Engineer: The site on this DUF4125 domain-containing protein from Desulfovibrionaceae mixes acidic side chains with aromatic and aliphatic ones. How does a nanobody cover the greasy parts without leaving polar groups buried and unpaired?

The target is: MSSRTQLVQDIIGIEWDMFSNVHNTGGKASCQNDREDFVIMRKSQFSIWGDDTLASYLADLVKAQQDRRNLMSEKYGFMMESTFPDEFAGIADQLPTVSPASMQLIEDIVTQHVLWKEELNSKYPVLGTLGRAARSTGDRMGMPSLETYMRAELKTYSPATIALVHEDTMQHKKQGRNDAMATLLAQVQQCGFSSLEEAEEYQKKMV

The starting nanobody is: QVQLQESGGGLVQAGGSLRLSCAASGNNSSLSQAGWYRQAPGKEREFVAAIDWFDITYYADSVKGRFTISRDNAKNTVYLQMNSLKPEDTAVYYCASAVRFYWGQGTQVTVSS

A model of the two together, with the target as the first chain:
């Protein structure tokens, strides 16, 4: 087993434990099906991170456990600023503080991913209809946007992990890669499609 | 293959109510992130409601306060309770899983004035 594979397995194990503690769900069969979806989504996100970033994030998760923090709850809390602002006012002081330096890196990452998501939505419009809107202006349409979701998740990370995600993002930009497309490709491949084109054509036939 | 089957559509007078169901079947089916969308003739498909992993619900402004999404994990089913229906709610309603890329065939809702 590669060290990367072990890192991803350990990350998802801790994240699932945190997720399970936020929600009190019924029956084993129901919980197992939810875990499979969770793994698909998380593996897809981790597919674009380097090994140093994965190792740093795992350390964040272990530290959070030691500190009795739940990063899944914190992510939800940060998303509420945009999606449920009245409720957010009641929990804002329970969330971690993000330094201005870390916020600048977060905004660089989010800006780049929004641009990549917009490019993806233009090229694969049917797949884009199933996904989140790119920009936070779409939050009032119901579902949190990529912008809102990603900003919230990054705010739960340590400064070291934020810097490593930023480094990965800027390197992929320099290389001409689109991480939004890479993430979605990893997702559709876990669902049995070989390419984004194949997945897009399949969805057109179902609509 | 996973299949999504919508049911509960029909003809109803304005002010009336309908309850849509979306049942997922097949191997490893899941509705952990599920939503309802609708498409009126000549219009683009639009978001109606969604429910996430934490049972947090999201609604389009046009239906907020009138529609309620819910989920029964034991039955692998998502519901849309539609109250105070208006003629502009007339559309084909689709259920979808954003994680697995499944759509149902749709169920027609027609609201007469």
């Amino acid at each position: 087993m590669s060290s990367r594979t072990q890192l991803v397995q350990d990350i998802i194990g801790i994240e699932w434990d945190m997720f399970s503690n936020v929600h009190n769900t019924g029956g084993k069969a129901s919980c197992q099906n939810d875990r499979e979806d969770f793994v698909i989504m998380r593996k897809s996100q981790f597919s674009i991170w380097g090994d140093d970033t994965l190792a740093s994030y795992l350390a964040d998760l272990v530290k959070a456990q030691q500190d009795r923090r739940n990063l899944m709850s914190e992510k939800y809390g940060f998303m509420m600023e945009s999606t449920f602002p009245d409720e957010f006012a009641g929990i804002a002081d329970q969330l971690p503080t993000v330094s201005p330096a870390s916020m600048q890196l977060i905004e660089d990452i989010v800006t780049q991913h929004v641009l990549w998501k917009e490019e993806l939505n233009s090229k694969y419009p049917v797949l884009g209809t199933l996904g989140r809107a790119a920009r936070s202006t779409g939050d009032r349409m119901g579902m949190p946007s990529l912008e809102t979701y990603m900003r919230a998740e990054l705010k739960t990370y340590s400064p070291a992990t934020i810097a490593l995600v930023h480094e990965d993002t800027m390197q992929h930009k320099k290389q001409g890669r689109n991480d939004a497309m890479a993430t979605l490709l990893a997702q559709v491949q876990q669902c049995g499609f070989s390419s984004l084109e194949e997945a897009e054509e399949y969805q057109k036939k179902m609509v | 293959q996973v299949q999504l089957q919508e049911s509960g559509g029909g003809l109803v007078q304005a002010g009336g109510s309908l309850r849509l169901s979306c049942a997922a079947s097949g191997n490893n089916s899941s509705l952990s992130q599920a939503g309802w969308y609708r498409q009126a003739p000549g219009k683009e498909r639009e978001f109606v409601a969604a429910i996430d992993w934490f049972d947090i619900t999201y609604y389009a402004d046009s239906v907020k306060g009138r529609f309620t999404i819910s989920r029964d994990n034991a039955k692998n089913t998502v519901y849309l309770q539609m109250n105070s229906l208006k003629p502009e709610d007339t559309a084909v309603y689709y259920c979808a899983s954003a994680v697995r890329f499944y759509w149902g065939q749709g169920t027609q809702v027609t609201v007469s004035s």

Analyst: We can examine that through mutations in the binder, numbering sequentially along each chain rather than by an antibody scheme. Every structure and change in binding here is computed, not measured.

Engineer: In CDR2, Asp55 grazes target His23, and Tyr58 lies against target Gly142, Met143 and Pro144. How does Asp55Asn/Tyr58Lys compare with the start?

Analyst: It is predicted to bind comparably, so the start remains the working design. Asn55 finds no stable partner and Lys58 keeps only Met143, suggesting that the ring at 58 is dispensable.

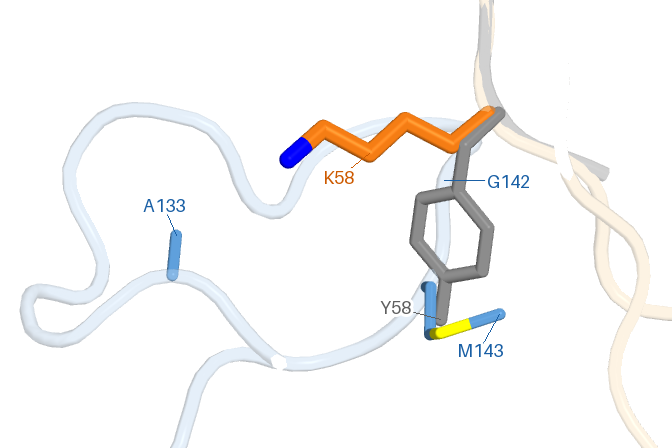
Tyr58Lys near target Ala133, Gly142 and Met143, with the old side chain overlaid in gray, the new one orange and target residues blue. Dashes in these pictures mark polar contacts in a single prediction; the discussion ignores those that don't recur across predictions.

Engineer: Phe54, also in CDR2, touches target Phe19, Val22 and His23. What happens to binding with Phe54Trp?

Analyst: It likely goes up, and this becomes the working design. Trp54 keeps those partners and adds target Met72, Tyr76 and Met79. The larger ring probably fills hydrophobic space that phenylalanine cannot reach.

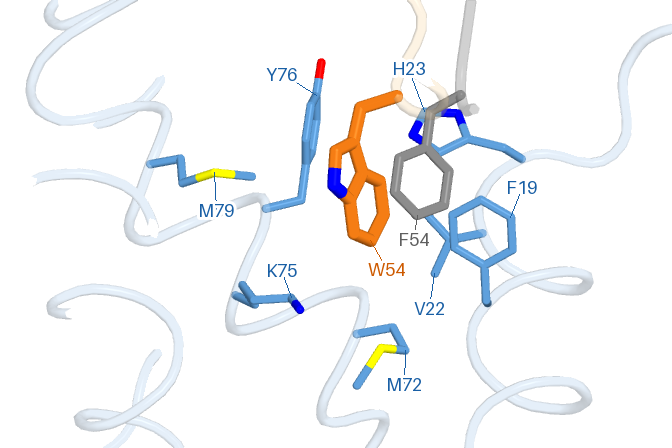
Phe54Trp among target Phe19, Val22, His23, Met72, Tyr76 and Met79.

Engineer: Ser32 in CDR1 hydrogen-bonds to target Asp37. Is Ser32His an upgrade?

Analyst: No, it is a large predicted downgrade. His32 loses that bond and only brushes target Ser30 and Asp37. An imidazole may be too bulky to bond where the hydroxyl does.

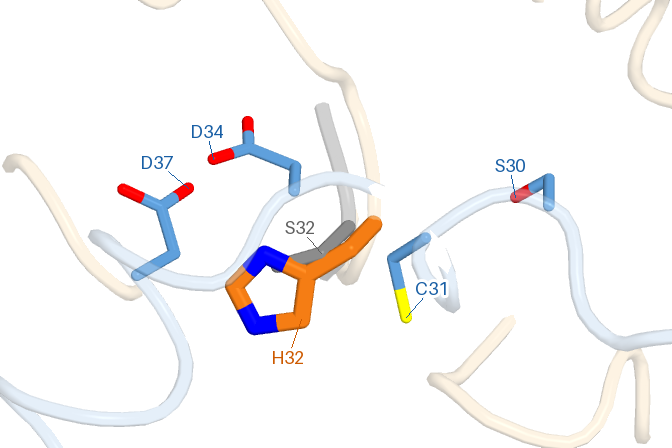
Ser32His near target Ser30, Asp34 and Asp37.

Engineer: Tyr58 rests on target Met143 and Pro144, while Ala98 in CDR3 makes a backbone hydrogen bond with target Gln187. Would you expect Tyr58Asn/Ala98Leu to loosen the hold?

Analyst: No, the modelled hold tightens, and both mutations carry forward. Asn58 meets target Gly142 and Met143, and Leu98 trades the backbone bond for contact with target Leu130. Binder Gln33 also gains a hydrogen bond to target Arg132. Added hydrophobic burial may help, but neither mutation is isolated.

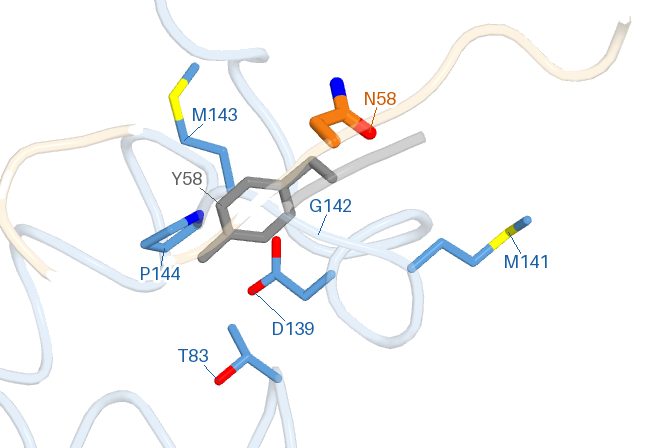
Tyr58Asn beside target Gly142, Met143 and Pro144.

Engineer: Trp53 in CDR2 sits against target Phe19, Phe38 and Met41, and Asp55 still skims target His23. Can Trp53Gly/Asp55Ile out-bind the working design?

Analyst: No, it falls short in the prediction. Gly53 makes a backbone hydrogen bond with His23, and Ile55 stays peripheral. Uncovering the hydrophobic patch is the likelier cost, though the two changes come together.

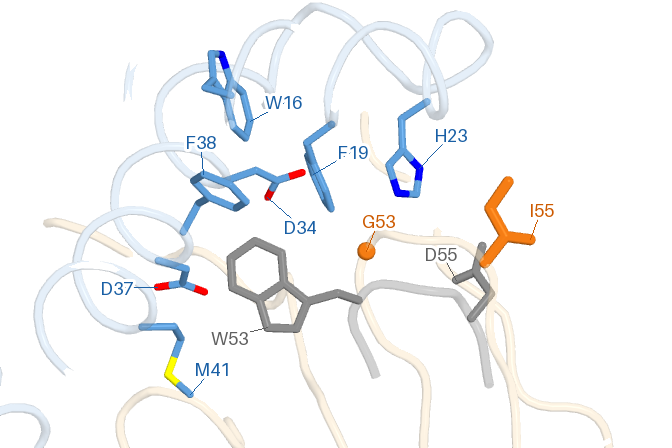
Trp53Gly/Asp55Ile with target Phe19, His23, Phe38 and Met41.

Engineer: Ile56 in CDR2 contacts target Tyr76, Phe84, Met143 and Pro144, and Leu98 contacts target Leu130. How would you rate Ile56Val/Leu98Tyr?

Analyst: Harmful, most likely. The binder shifts, leaving Val56 on target Met141 and Tyr98 on Leu130 and Met143. Framework Tyr37 loses its grip on target Thr129 and Leu130. The bulky ring at 98 may be displacing the binder.

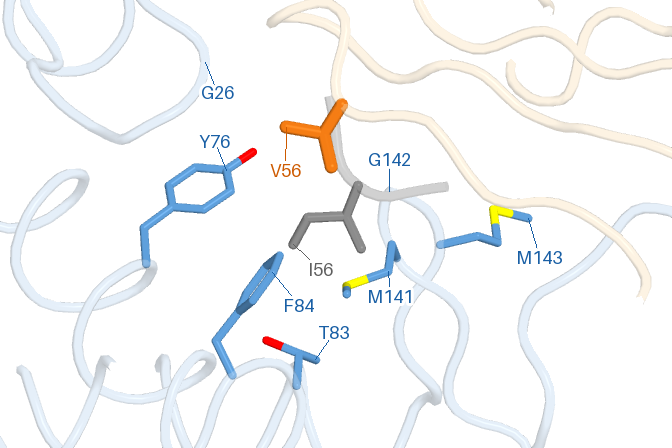
Ile56Val near target Tyr76, Phe84, Met141 and Met143.

Engineer: Ser29 in CDR1 makes a backbone hydrogen bond with target Asn33, and Ile56 has the contacts just described. How does Ser29Asn/Ile56Val compare?

Analyst: Computed binding is about the same, so neither is kept. Asn29 has no lasting contact and Val56 retains only target Pro144. Since valine is tolerated here, Tyr98 looks the likelier cause of the previous loss.

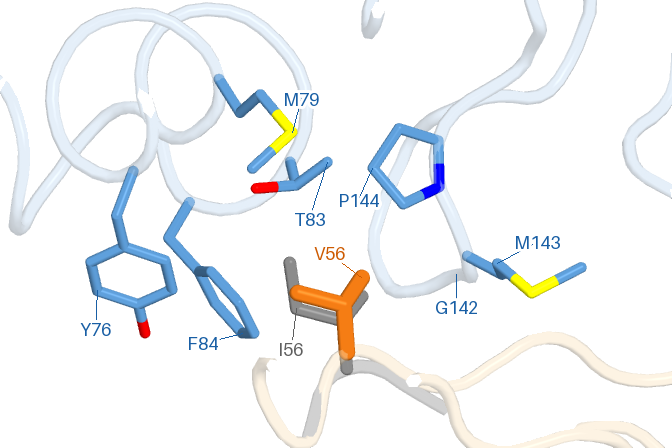
Ile56Val near target Tyr76, Phe84, Met143 and Pro144.

Engineer: Asn27 in CDR1 just reaches target Asn33, the backbone partner of Ser29. What happens with Asn27Thr/Ser29Lys?

Analyst: Binding likely stays put, as does the working design. Thr27 makes no persistent contact, and Lys29 keeps the backbone bond. These side chains seem to contribute little.

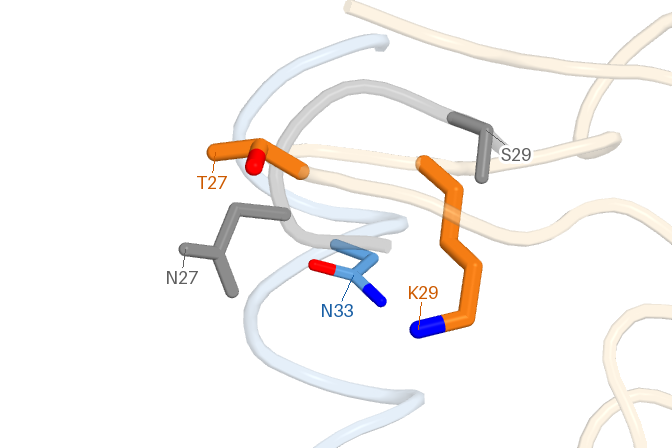
Asn27Thr/Ser29Lys beside target Asn33.

Engineer: Phe101 in CDR3 nestles among target Leu130, Leu184, Gln187, Val188 and Gln203. Is Phe101His an upgrade?

Analyst: No, it is a predicted downgrade. His101 keeps only Leu130 and a backbone hydrogen bond with Gln203. A smaller, polar ring probably suits this largely aliphatic pocket less well.

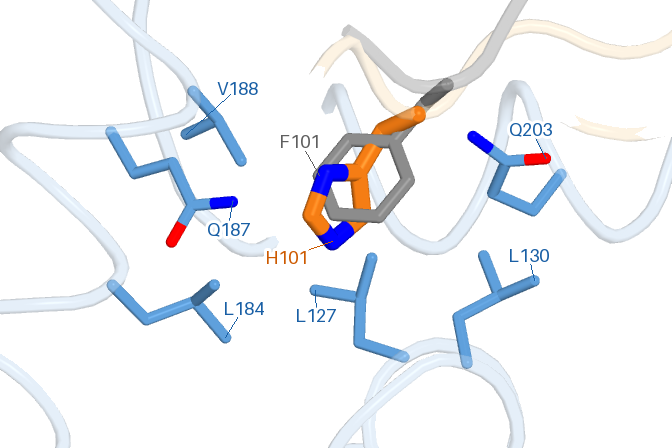
Phe101His among target Leu127, Leu130, Leu184, Gln187, Val188 and Gln203.

Engineer: Trp53 covers target Phe19, Phe38 and Met41, and Trp54 spans target Phe19, His23, Met72, Tyr76 and Met79. Would Trp53Lys/Trp54Arg loosen the hold?

Analyst: Yes, the modelled hold loosens greatly. Lys53 keeps only Phe19, and Arg54 only His23 and Tyr76. The pair presumably gives up hydrophobic burial while bringing in charges that find no acidic partner.

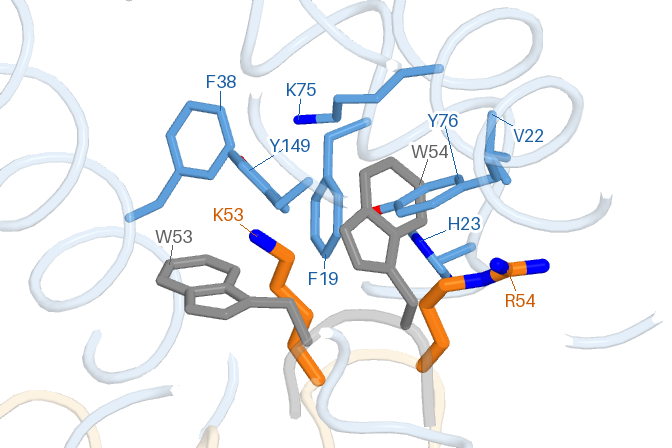
Trp53Lys/Trp54Arg near target Phe19, His23, Phe38 and Tyr76.

Engineer: Asn58 lies along target Gly142 and Met143, and its neighbor Tyr59 grazes target Met141. Can Asn58Asp/Tyr59Ile out-bind the working design?

Analyst: No, the prediction is a tie, and neither is kept. The binder shifts, and Asp58 forms a salt bridge with target Arg140, which Ile59 brushes. Binder Asp52 loses its bridge to target Arg132, so the gain and loss may cancel.

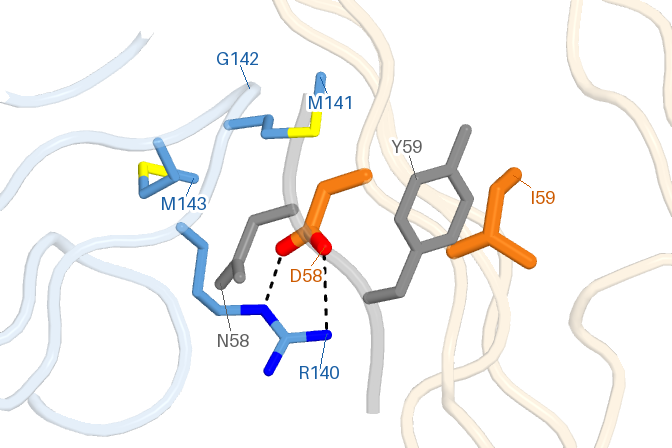
Asn58Asp/Tyr59Ile beside target Arg140, Met141, Gly142 and Met143.

Engineer: Trp53 still lies on target Phe19, Phe38 and Met41, and Leu98 on target Leu130. How would you rate Trp53Met/Leu98Gln?

Analyst: Beneficial, most likely, and both join the working design. Met53 keeps Phe19 and Phe38, while Gln98 keeps Leu130 and restores the backbone bond with target Gln187. Flexible methionine may cover the aromatic patch well enough, but the credit cannot be divided between the mutations.

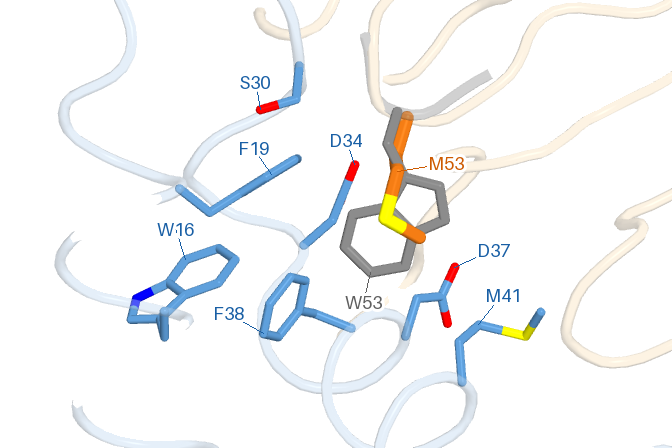
Trp53Met near target Phe19, Phe38 and Met41.

Engineer: Ala50 in CDR2 touches target Met143. How does Ala50Tyr compare?

Analyst: It is predicted to bind worse. Tyr50 gains no new partner, while framework Tyr37 loses target Thr129 and framework Arg45 loses its bond to the backbone of target Gln203. The added bulk may wedge that face away.

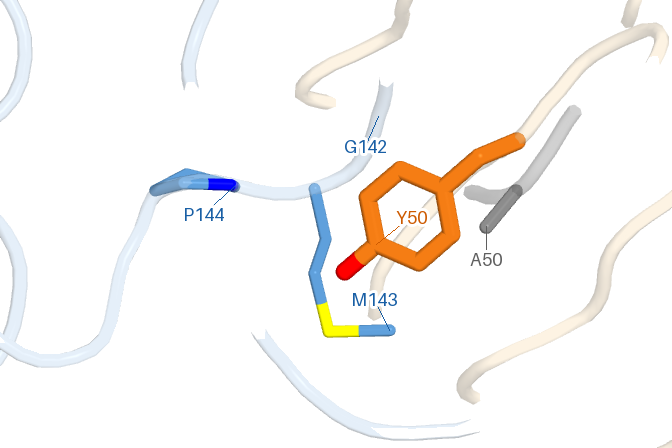
Ala50Tyr beside target Gly142, Met143 and Pro144.

Engineer: In CDR1, Asn28 hydrogen-bonds to target Glu36, and Ser30 to target Asp34 and Asp37. What happens with Asn28Arg/Ser30Arg?

Analyst: Binding likely goes down. Arg28 forms a salt bridge with Glu36, but Arg30 only skims the aspartates. Complementary charge apparently cannot replace the serine's short, well-placed hydrogen bonds.

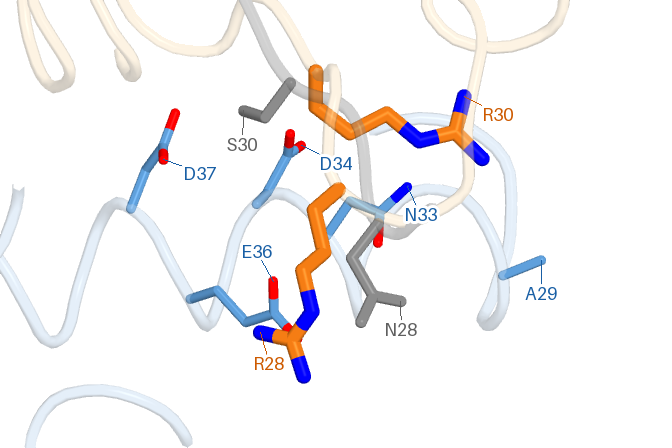
Asn28Arg/Ser30Arg near target Asn33, Asp34, Glu36 and Asp37.

Engineer: Ser30 bonds to those same aspartates, and Asp52 in CDR2 pairs with target Arg132 while touching target Met143. Is Ser30Glu/Asp52Glu an upgrade?

Analyst: No, it is a steep predicted downgrade. Glu52 keeps the salt bridge but loses Met143. Glu30 hydrogen-bonds to the target backbone from Asp34 to Asp37, yet sits close to the carboxylates of Glu36 and Asp37. Repulsion plausibly outweighs the new bonds.

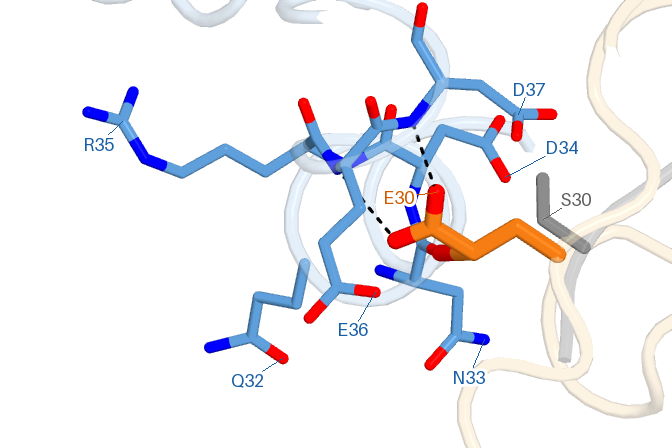
Ser30Glu against target Asn33, Asp34, Arg35, Glu36 and Asp37.

Engineer: Arg100 in CDR3 forms salt bridges with target Glu36 and Asp37 and touches target Ile40 and Cys191. Phe101 contacts target Leu127, Leu130, Gln187, Val188 and Gln203. Would Arg100Leu/Phe101Tyr loosen the hold?

Analyst: Yes, it is expected to loosen sharply. The binder shifts, and Leu100 keeps only Cys191. Tyr101 still occupies much of the pocket, so the lost salt bridges are the main suspect, though the added hydroxyl may also cost something.

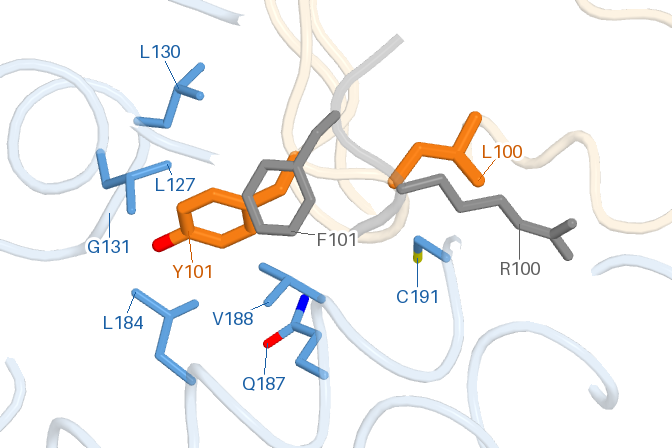
Arg100Leu/Phe101Tyr among target Leu127, Leu130, Leu184, Gln187 and Cys191.

Engineer: Ser32 still hydrogen-bonds to target Asp37. Can Ser32Asn out-bind the working design?

Analyst: No, it falls far short in the prediction. Asn32 touches Asp37 but bonds instead to the backbone of target Asp34. Like histidine, it loses the Asp37 bond, suggesting that this spot needs serine's size and geometry.

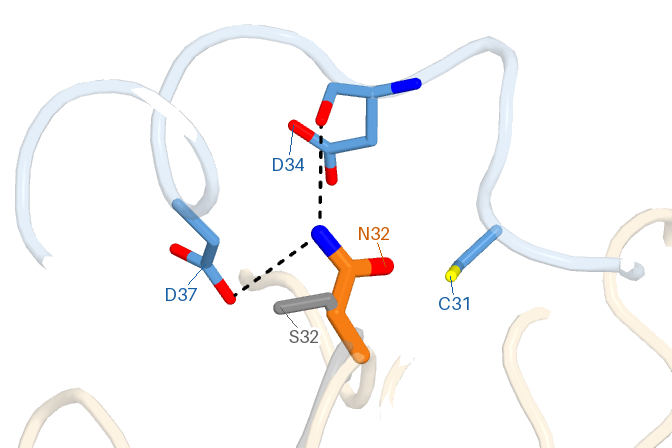
Ser32Asn near target Cys31, Asp34 and Asp37.

Engineer: Which design is best overall?

Analyst: The one carrying Trp53Met/Phe54Trp/Tyr58Asn/Ala98Gln. It is predicted to bind far better than the start, with a confidently modelled interface.

Its sequence is: QVQLQESGGGLVQAGGSLRLSCAASGNNSSLSQAGWYRQAPGKEREFVAAIDMWDITNYADSVKGRFTISRDNAKNTVYLQMNSLKPEDTAVYYCASQVRFYWGQGTQVTVSS

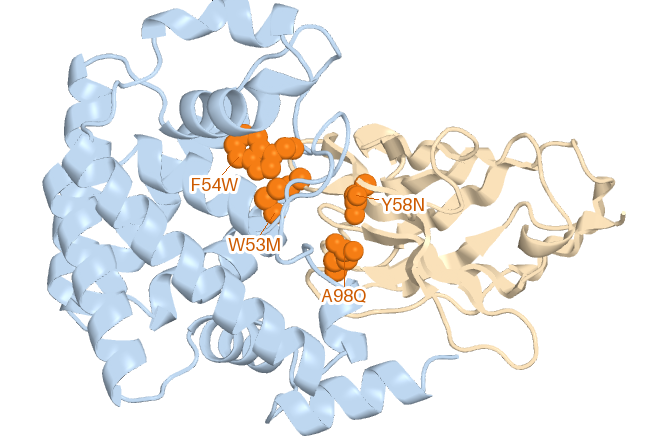
The whole final complex, with the target pale blue, the binder pale orange and side chains that differ from the start as orange spheres.

Engineer: What does this target want from a binder?

Analyst: At the acidic patch of target Asp34, Glu36 and Asp37, the predictions favor small hydroxyls at binder positions 30 and 32, and arginine at 100. On the hydrophobic surfaces they favor tryptophan at 54, a nonpolar side chain such as methionine at 53, and phenylalanine at 101. Glutamine at 98 and a small residue at 50 fit the best design, while 27, 29 and 58 appear tolerant.

They disfavor larger side chains at 30, 32 and 50, negative charge beside the acidic patch, and a polar ring at 101. Variants that strip the side chain from 53, put charges at 53 and 54, or place tyrosine at 98 also fare worse, though that evidence comes from paired mutations.